Scientist: The target is a putative quinol monooxygenase from Actinoplanes: MTSTTDATGQILLILTYTLGEQDRETFERIAGAHAAAADTYPGCIRFDLGRDVLHPGRYQLVEQWQNTADLEAHGESEAFHRTMAALKQCPTLQVKRDRYEIA

The starting design is an 88-residue minibinder: SKIARLAKRLGDRASLYLLYYQPDEAEEKALREIDKLGEEILKEGEGITKEELKEIKRRAKELLEKEMERLIDPEELEEAKKRKKARR

Backbone model:
């Protein structure tokens, strides 16, 4: 067996969040805290939250994970669920997700 | 009522996956979470019958569907429906 390139299986996620004006400050506080703790998430390579300077209320989160297992474990973590539950405080929140496998 | 309250609890908890995962994957995970939480309810001996649990799960799934329409970008939701159909 020579090549196992499909075994590298790193995952890139790009999440686009859109919020109405009343929810932006709350979203930034909750999502910012979640991103600030990213060095504690096993297998997390990148976790960058950005504000779109051209579109008020639009944010992008770029996540990169070592493998699917670490991404799945994060999705089951208390930190993830606590953050997602807090984000329900933002009734205007909409989310678009793009997922890629990368080498 | 107890059924309505438990259904809301399960649905609210399961719908958290909609904020993070692709819609088709999120729905799959959410449905598994509803089943998991339903089994925990039976284990705790809250006096819920299997028939009542079926109703609790049904209502939780209805809440999940409603949240999918609210939280997910309409274009993304349509694309996810196409992916599910293409897999069959």
């Amino acid at each position: 067996m020579t090549s196992t390139t499909d075994a590298t299986g790193q995952i890139l996620l790009i999440l686009t969040y859109t919020l109405g004006e009343q929810d932006r400050e709350t979203f930034e506080r909750i999502a910012g805290a979640h991103a600030a703790a990213a060095d504690t998430y096993p297998g997390c390579i990148r976790f960058d939250l950005g504000r779109d300077v051209l579109h008020p209320g639009r944010y992008q989160l770029v996540e990169q994970w070592q493998n699917t297992a670490d991404l799945e474990a994060h999705g089951e973590s208390e930190a993830f669920h606590r953050t997602m539950a807090a984000l329900k405080q933002c009734p205007t929140l909409q989310v678009k997700r793009d997922r890629y496998e990368i080498a | 009522s107890k059924i309505a309250r438990l259904a809301k609890r399960l649905g609210d908890r399961a719908s958290l996956y909609l904020l993070y995962y692709q819609p088709d994957e999120a729905e799959e995970k959410a449905l598994r979470e509803i089943d998991k939480l339903g089994e925990e309810i039976l284990k705790e001996g809250e006096g819920i019958t299997k028939e009542e649990l079926k109703e609790i799960k049904r209502r939780a799934k209805e809440l999940l569907e409603k949240e999918m329409e609210r939280l997910i970008d309409p274009e993304e939701l349509e694309e996810a429906k196409k992916r599910k159909k293409a897999r069959r």

Colleague: All structures and binding outcomes here are computed predictions, not measurements.

Scientist: The first candidate combines p.Leu19Val and p.Leu71Glu in the binder. Leu19 rests on target Met84, and binder Leu71 shares a backbone hydrogen bond with target Val95. Does predicted affinity go up or down?

Colleague: Down, with no reliable pose. Shortening one hydrophobic side chain or charging the other could be responsible. The starting design remains the running best.

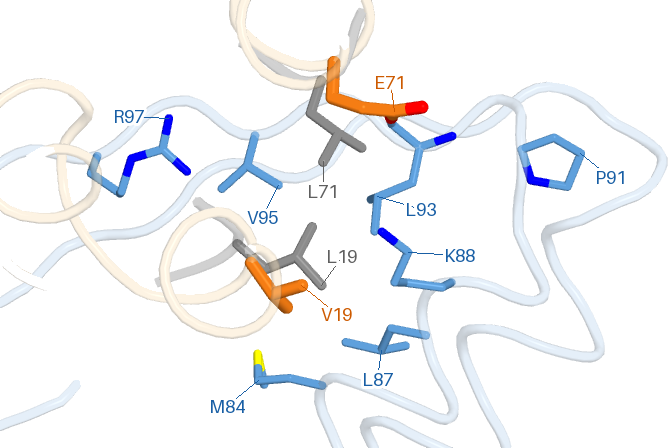
p.Leu19Val and p.Leu71Glu laid onto the earlier pose near target Met84 and Val95, with old side chains gray, new ones orange and target residues blue. Here and below, any dashes link polar atoms that lie close in one sampled model; only those that persist from model to model count as bonds in the text.

Scientist: Glu67, in the binder's third helix, forms a salt bridge with target Lys88. Is predicted binding preserved, improved or reduced by p.Glu67Asn?

Colleague: Reduced, and the binder's placement becomes uncertain. Neutral asparagine cannot form that salt bridge, which probably explains the loss.

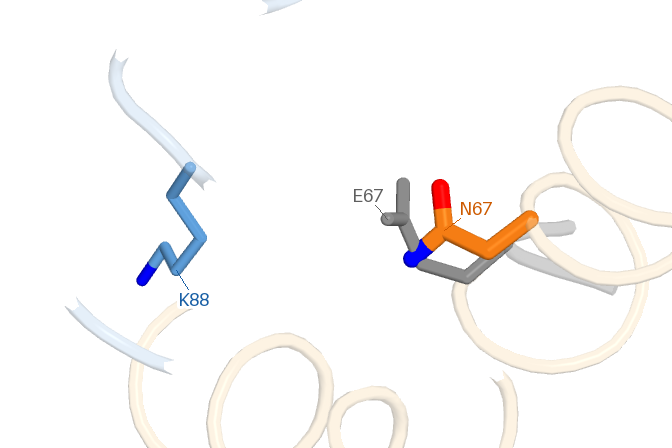
p.Glu67Asn beside target Lys88.

Scientist: Binder Gln22 lies against target Arg97 and hydrogen-bonds to its backbone, while Glu25 sits near the like-charged target Glu72. With p.Gln22Ile and p.Glu25Asn, is the binder predicted to be less sticky?

Colleague: No, about equally sticky, so neither is kept. Ile22 only grazes Arg97, and Asn25 has no lasting contact. Losing a hydrogen bond may offset relieving a repulsion, or both may matter little.

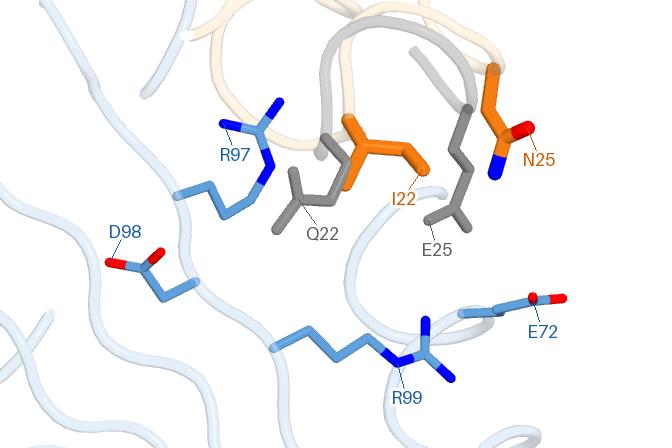
p.Gln22Ile and p.Glu25Asn near target Glu72 and Arg97.

Scientist: Ile48, in a binder loop, makes no regular target contact. Which way does p.Ile48Val push predicted affinity?

Colleague: Neither way, it seems. Valine also stays clear of the target, so trimming here probably matters little. Ile48 stays.

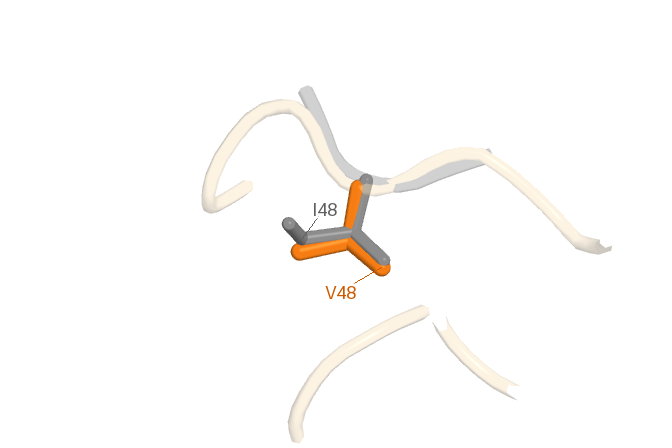
p.Ile48Val, with the old binder laid onto the new pose and no target residue close enough to draw.

Scientist: Binder Pro23 brushes target Arg97, next to Gln22's hydrogen bond. How does modelled binding fare with p.Gln22Glu and p.Pro23Glu?

Colleague: It is roughly preserved, and the pair is set aside. Glu22 just reaches target Arg97 and Arg99, Glu23 finds no partner, and binder Glu76 loses its salt bridge to Arg97. Acids near arginines apparently need the right geometry to help.

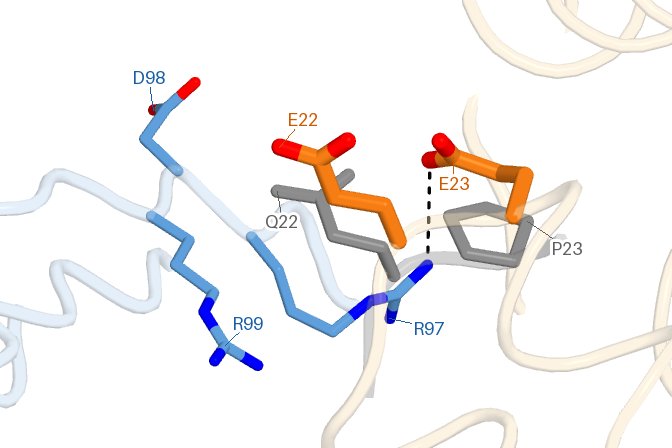
p.Gln22Glu and p.Pro23Glu near target Arg97 and Arg99.

Scientist: Binder Tyr21 hydrogen-bonds through its backbone to target Arg97. Binder Glu76 forms a salt bridge and a hydrogen bond with that arginine and touches target Lys96. Do p.Tyr21His and p.Glu76Leu lower predicted stickiness?

Colleague: Yes, and no convincing complex emerges. Leucine cannot replace the acid's polar bonds, but the histidine may contribute too.

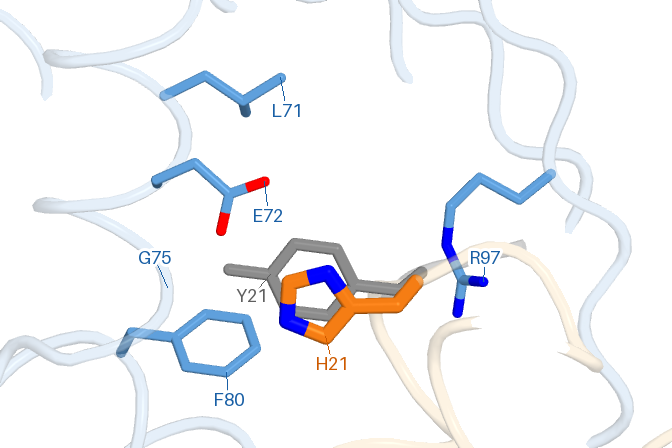
p.Tyr21His near target Gly75, Phe80 and Arg97.

Scientist: Binder Tyr17 hydrogen-bonds to target Glu76, while Lys29 has no stable contact. Do p.Tyr17His and p.Lys29Ser move predicted affinity up or down?

Colleague: Down, again without a trustworthy pose. Histidine may be too short for that bond, and serine removes a positive charge near an acidic patch. Their effects cannot be separated.

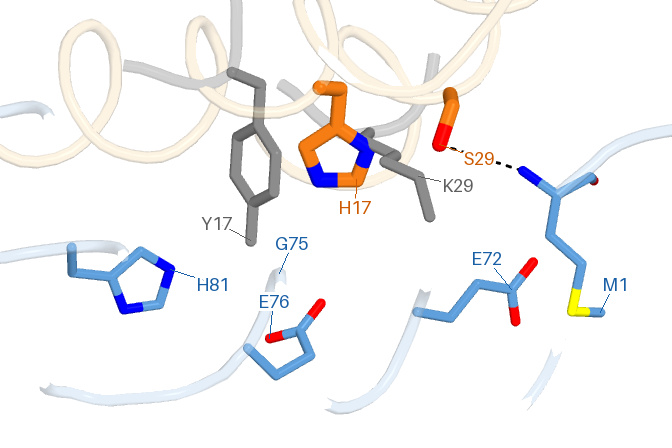
p.Tyr17His and p.Lys29Ser near target Glu72, Glu76 and His81.

Scientist: Leu16, in the binder's first helix, sits against target Met84, Ala85 and Lys88. Is predicted binding preserved, improved or reduced by p.Leu16Glu?

Colleague: Greatly improved, making this the running best. Glutamate keeps those contacts and adds packing and a hydrogen bond with target His81. Binder Ser15 and Leu19 now nestle against Lys88, though Ser15 loses its hydrogen bond. The site seems to suit a carbon stem with a polar tip.

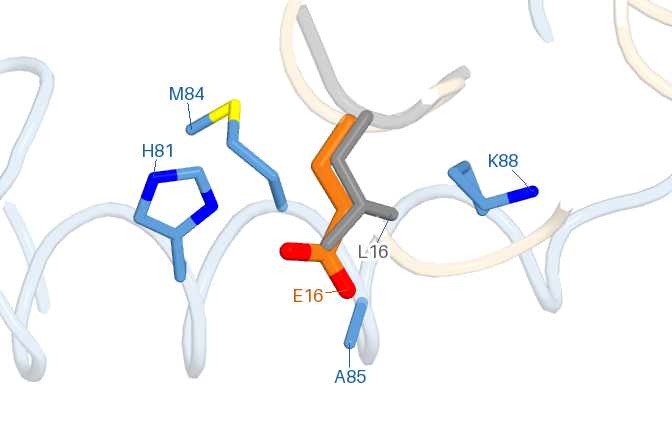
p.Leu16Glu among target His81, Met84, Ala85 and Lys88.

Scientist: In that design, binder loop residue Asp73 pairs backbones with target Val95 and touches Lys96. Is p.Asp73Asn predicted to be less sticky?

Colleague: No, about the same, and it is not kept. Asn73 hardly meets Val95, and binder Leu71 loses its hold on target Leu93 and Val95. The contacts don't explain why this costs so little.

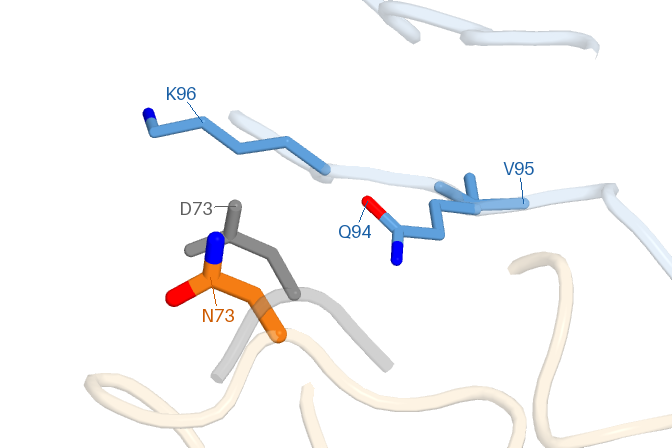
p.Asp73Asn beside target Val95 and Lys96.

Scientist: Binder Arg70 hydrogen-bonds to the backbone of target Lys88, Cys90 and Pro91, but lies near Lys88's positive charge. Does p.Arg70Asp send predicted affinity up or down?

Colleague: Sharply down. Asp70 merely skims target Gln94, and binder Ser15, Glu16 and Leu19 stop packing against Lys88. Arginine's long reach to the backbone carbonyls at this helix end likely outweighs the repulsion.

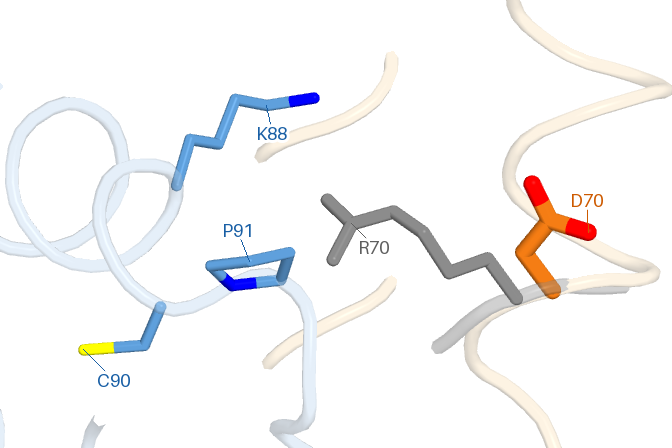
p.Arg70Asp near target Lys88, Cys90 and Pro91.

Scientist: Binder Tyr17 now leans on target His81 while bonding to target Glu76. What happens to modelled binding with p.Tyr17Trp?

Colleague: It is reduced. Tryptophan keeps the His81 contact but loses the hydrogen bond, and binder Glu16 loses packing on His81 and Lys88. Tyrosine's hydroxyl and slimmer ring probably fit better.

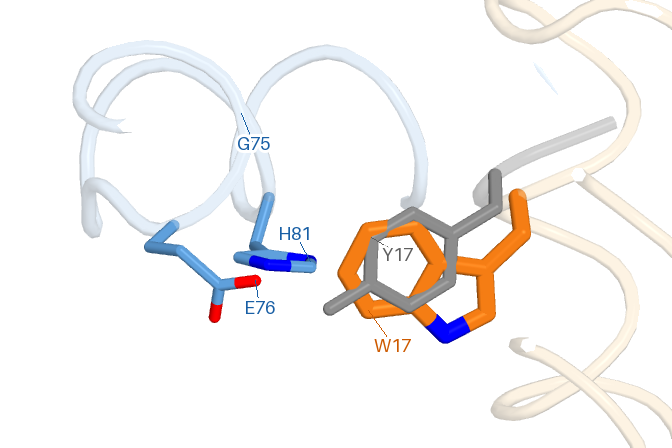
p.Tyr17Trp beside target Glu76 and His81.

Scientist: Binder Tyr21 still has its backbone bond to target Arg97. Does p.Tyr21Leu make the binder less sticky in the prediction?

Colleague: Yes, less sticky. Leu21 scarcely contacts Arg97, and binder Tyr17 loses its bond to target Glu76. Leucine has the same backbone, so the tyrosine side chain presumably helps position this loop.

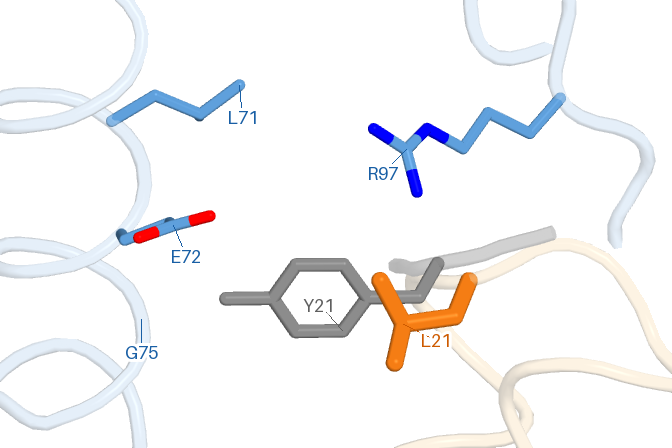
p.Tyr21Leu near target Gly75 and Arg97.

Scientist: Binder Tyr20 sits among target Leu13, Leu15, Leu71 and Phe80, hydrogen-bonding to Glu63 and Trp65. The binder's own Leu71 touches target Leu93 and Val95. Do p.Tyr20Trp and p.Leu71Trp raise or lower predicted affinity?

Colleague: They raise it, and both enter the running best. Trp20 keeps the Glu63 bond and extends its packing to target Trp65, His74 and Gly75. Trp71 lies against target Lys88 and Leu93, its backbone now bonding to Arg97. A better-filled pocket is plausible, but either substitution could supply the gain.

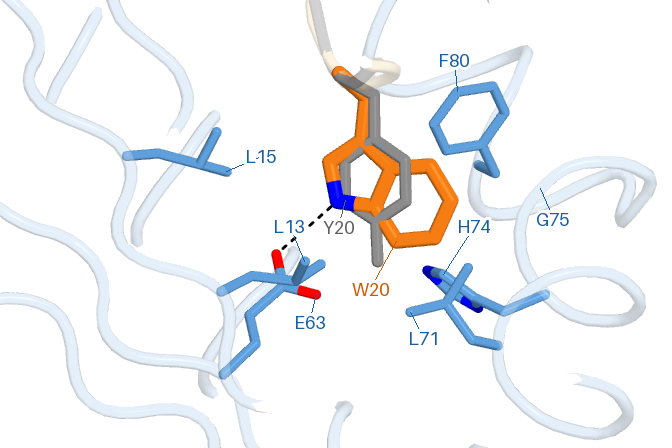
p.Tyr20Trp among target Leu13, Leu15, Glu63, His74 and Phe80.

Scientist: Binder Leu19 now contacts target Met84, Leu87 and Lys88. Is predicted binding preserved, improved or reduced by p.Leu19Val alone?

Colleague: Greatly reduced. Of those, valine reaches only Met84, and binder Tyr17 and Tyr21 lose packing too. Leucine's length seems necessary, which may also help explain the first candidate.

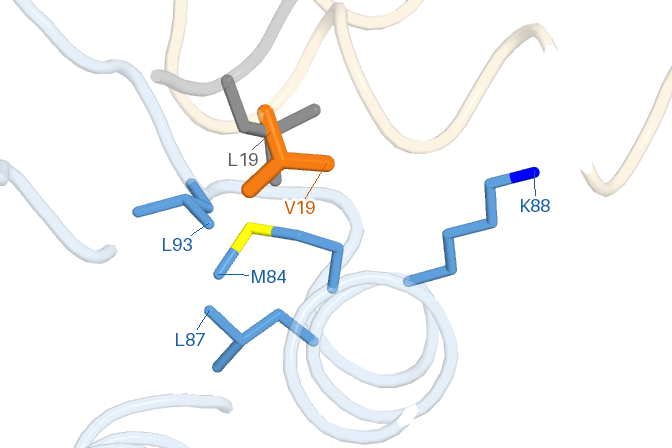
p.Leu19Val near target Met84, Leu87 and Lys88.

Scientist: Binder Trp71 covers target Lys88 and Leu93. Is the p.Trp71Phe variant expected to be less sticky?

Colleague: No, about equally sticky, so Trp71 stays. Phenylalanine covers the same residues, and its backbone bonds to target Val95 instead of Arg97. The larger ring appears dispensable.

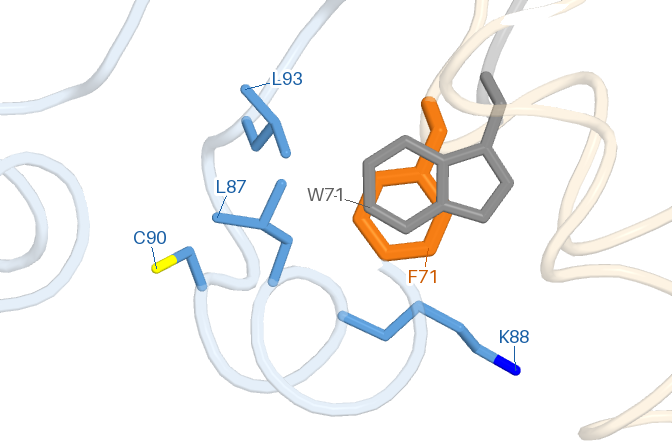
p.Trp71Phe beside target Lys88 and Leu93.

Scientist: With binder Trp71 on that patch, Asp73 has no persistent target contact. Do p.Trp71Leu and p.Asp73Asn push predicted affinity up or down?

Colleague: Up, and both are kept. Binder Leu71 touches target Leu93, Asn73 touches Lys96, and both pair backbones with Val95. The smaller leucine may let this segment settle along the target's strand. Asparagine alone made little difference earlier, so the gain may come from leucine or from the combination.

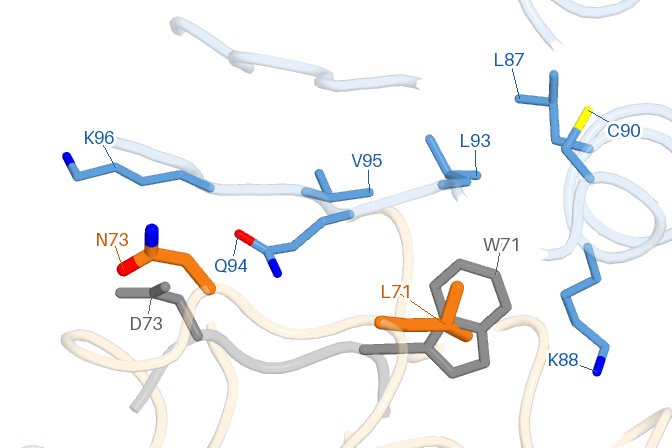
p.Trp71Leu and p.Asp73Asn along target Leu93, Val95 and Lys96.

Scientist: Which design is best overall?

Colleague: This last one, carrying p.Leu16Glu, p.Tyr20Trp and p.Asp73Asn. It has a confidently modelled interface and is predicted to bind far better than the start: SKIARLAKRLGDRASEYLLWYQPDEAEEKALREIDKLGEEILKEGEGITKEELKEIKRRAKELLEKEMERLINPEELEEAKKRKKARR

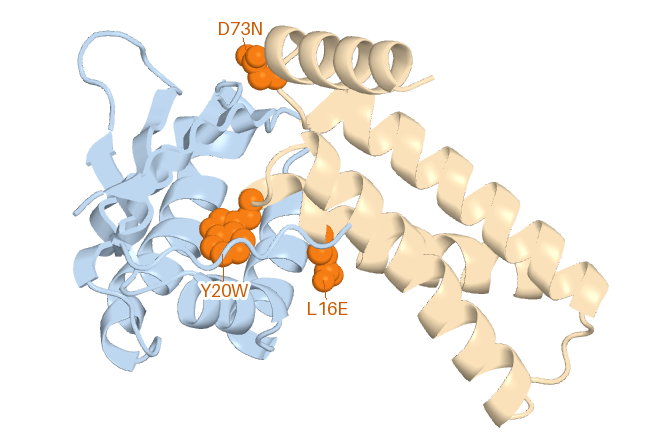
The final complex, target pale blue and binder pale orange, with side chains that differ from the start as orange spheres.

Scientist: What does this target want from a binder?

Colleague: The predictions favor a first helix with glutamate at 16 for target His81, tyrosine at 17 for target Glu76, and leucine at 19 for target Met84 and Leu87. Position 20 suits a large aromatic that hydrogen-bonds to target Glu63, with tyrosine following at 21.

They also favor binder Glu67 opposite target Lys88, and Arg70 reaching the nearby backbone. A hydrophobic residue at 71 and Asn73 line up along target Val95. Binder Glu76 pairs with target Arg97, though its contribution is not isolated.

Binder positions 22, 23, 25 and 48 appear tolerant. The changes to avoid are shortening Leu19, replacing Tyr17 or Tyr21, neutralizing Glu67, and trading Arg70 for an acid just to remove a repulsion.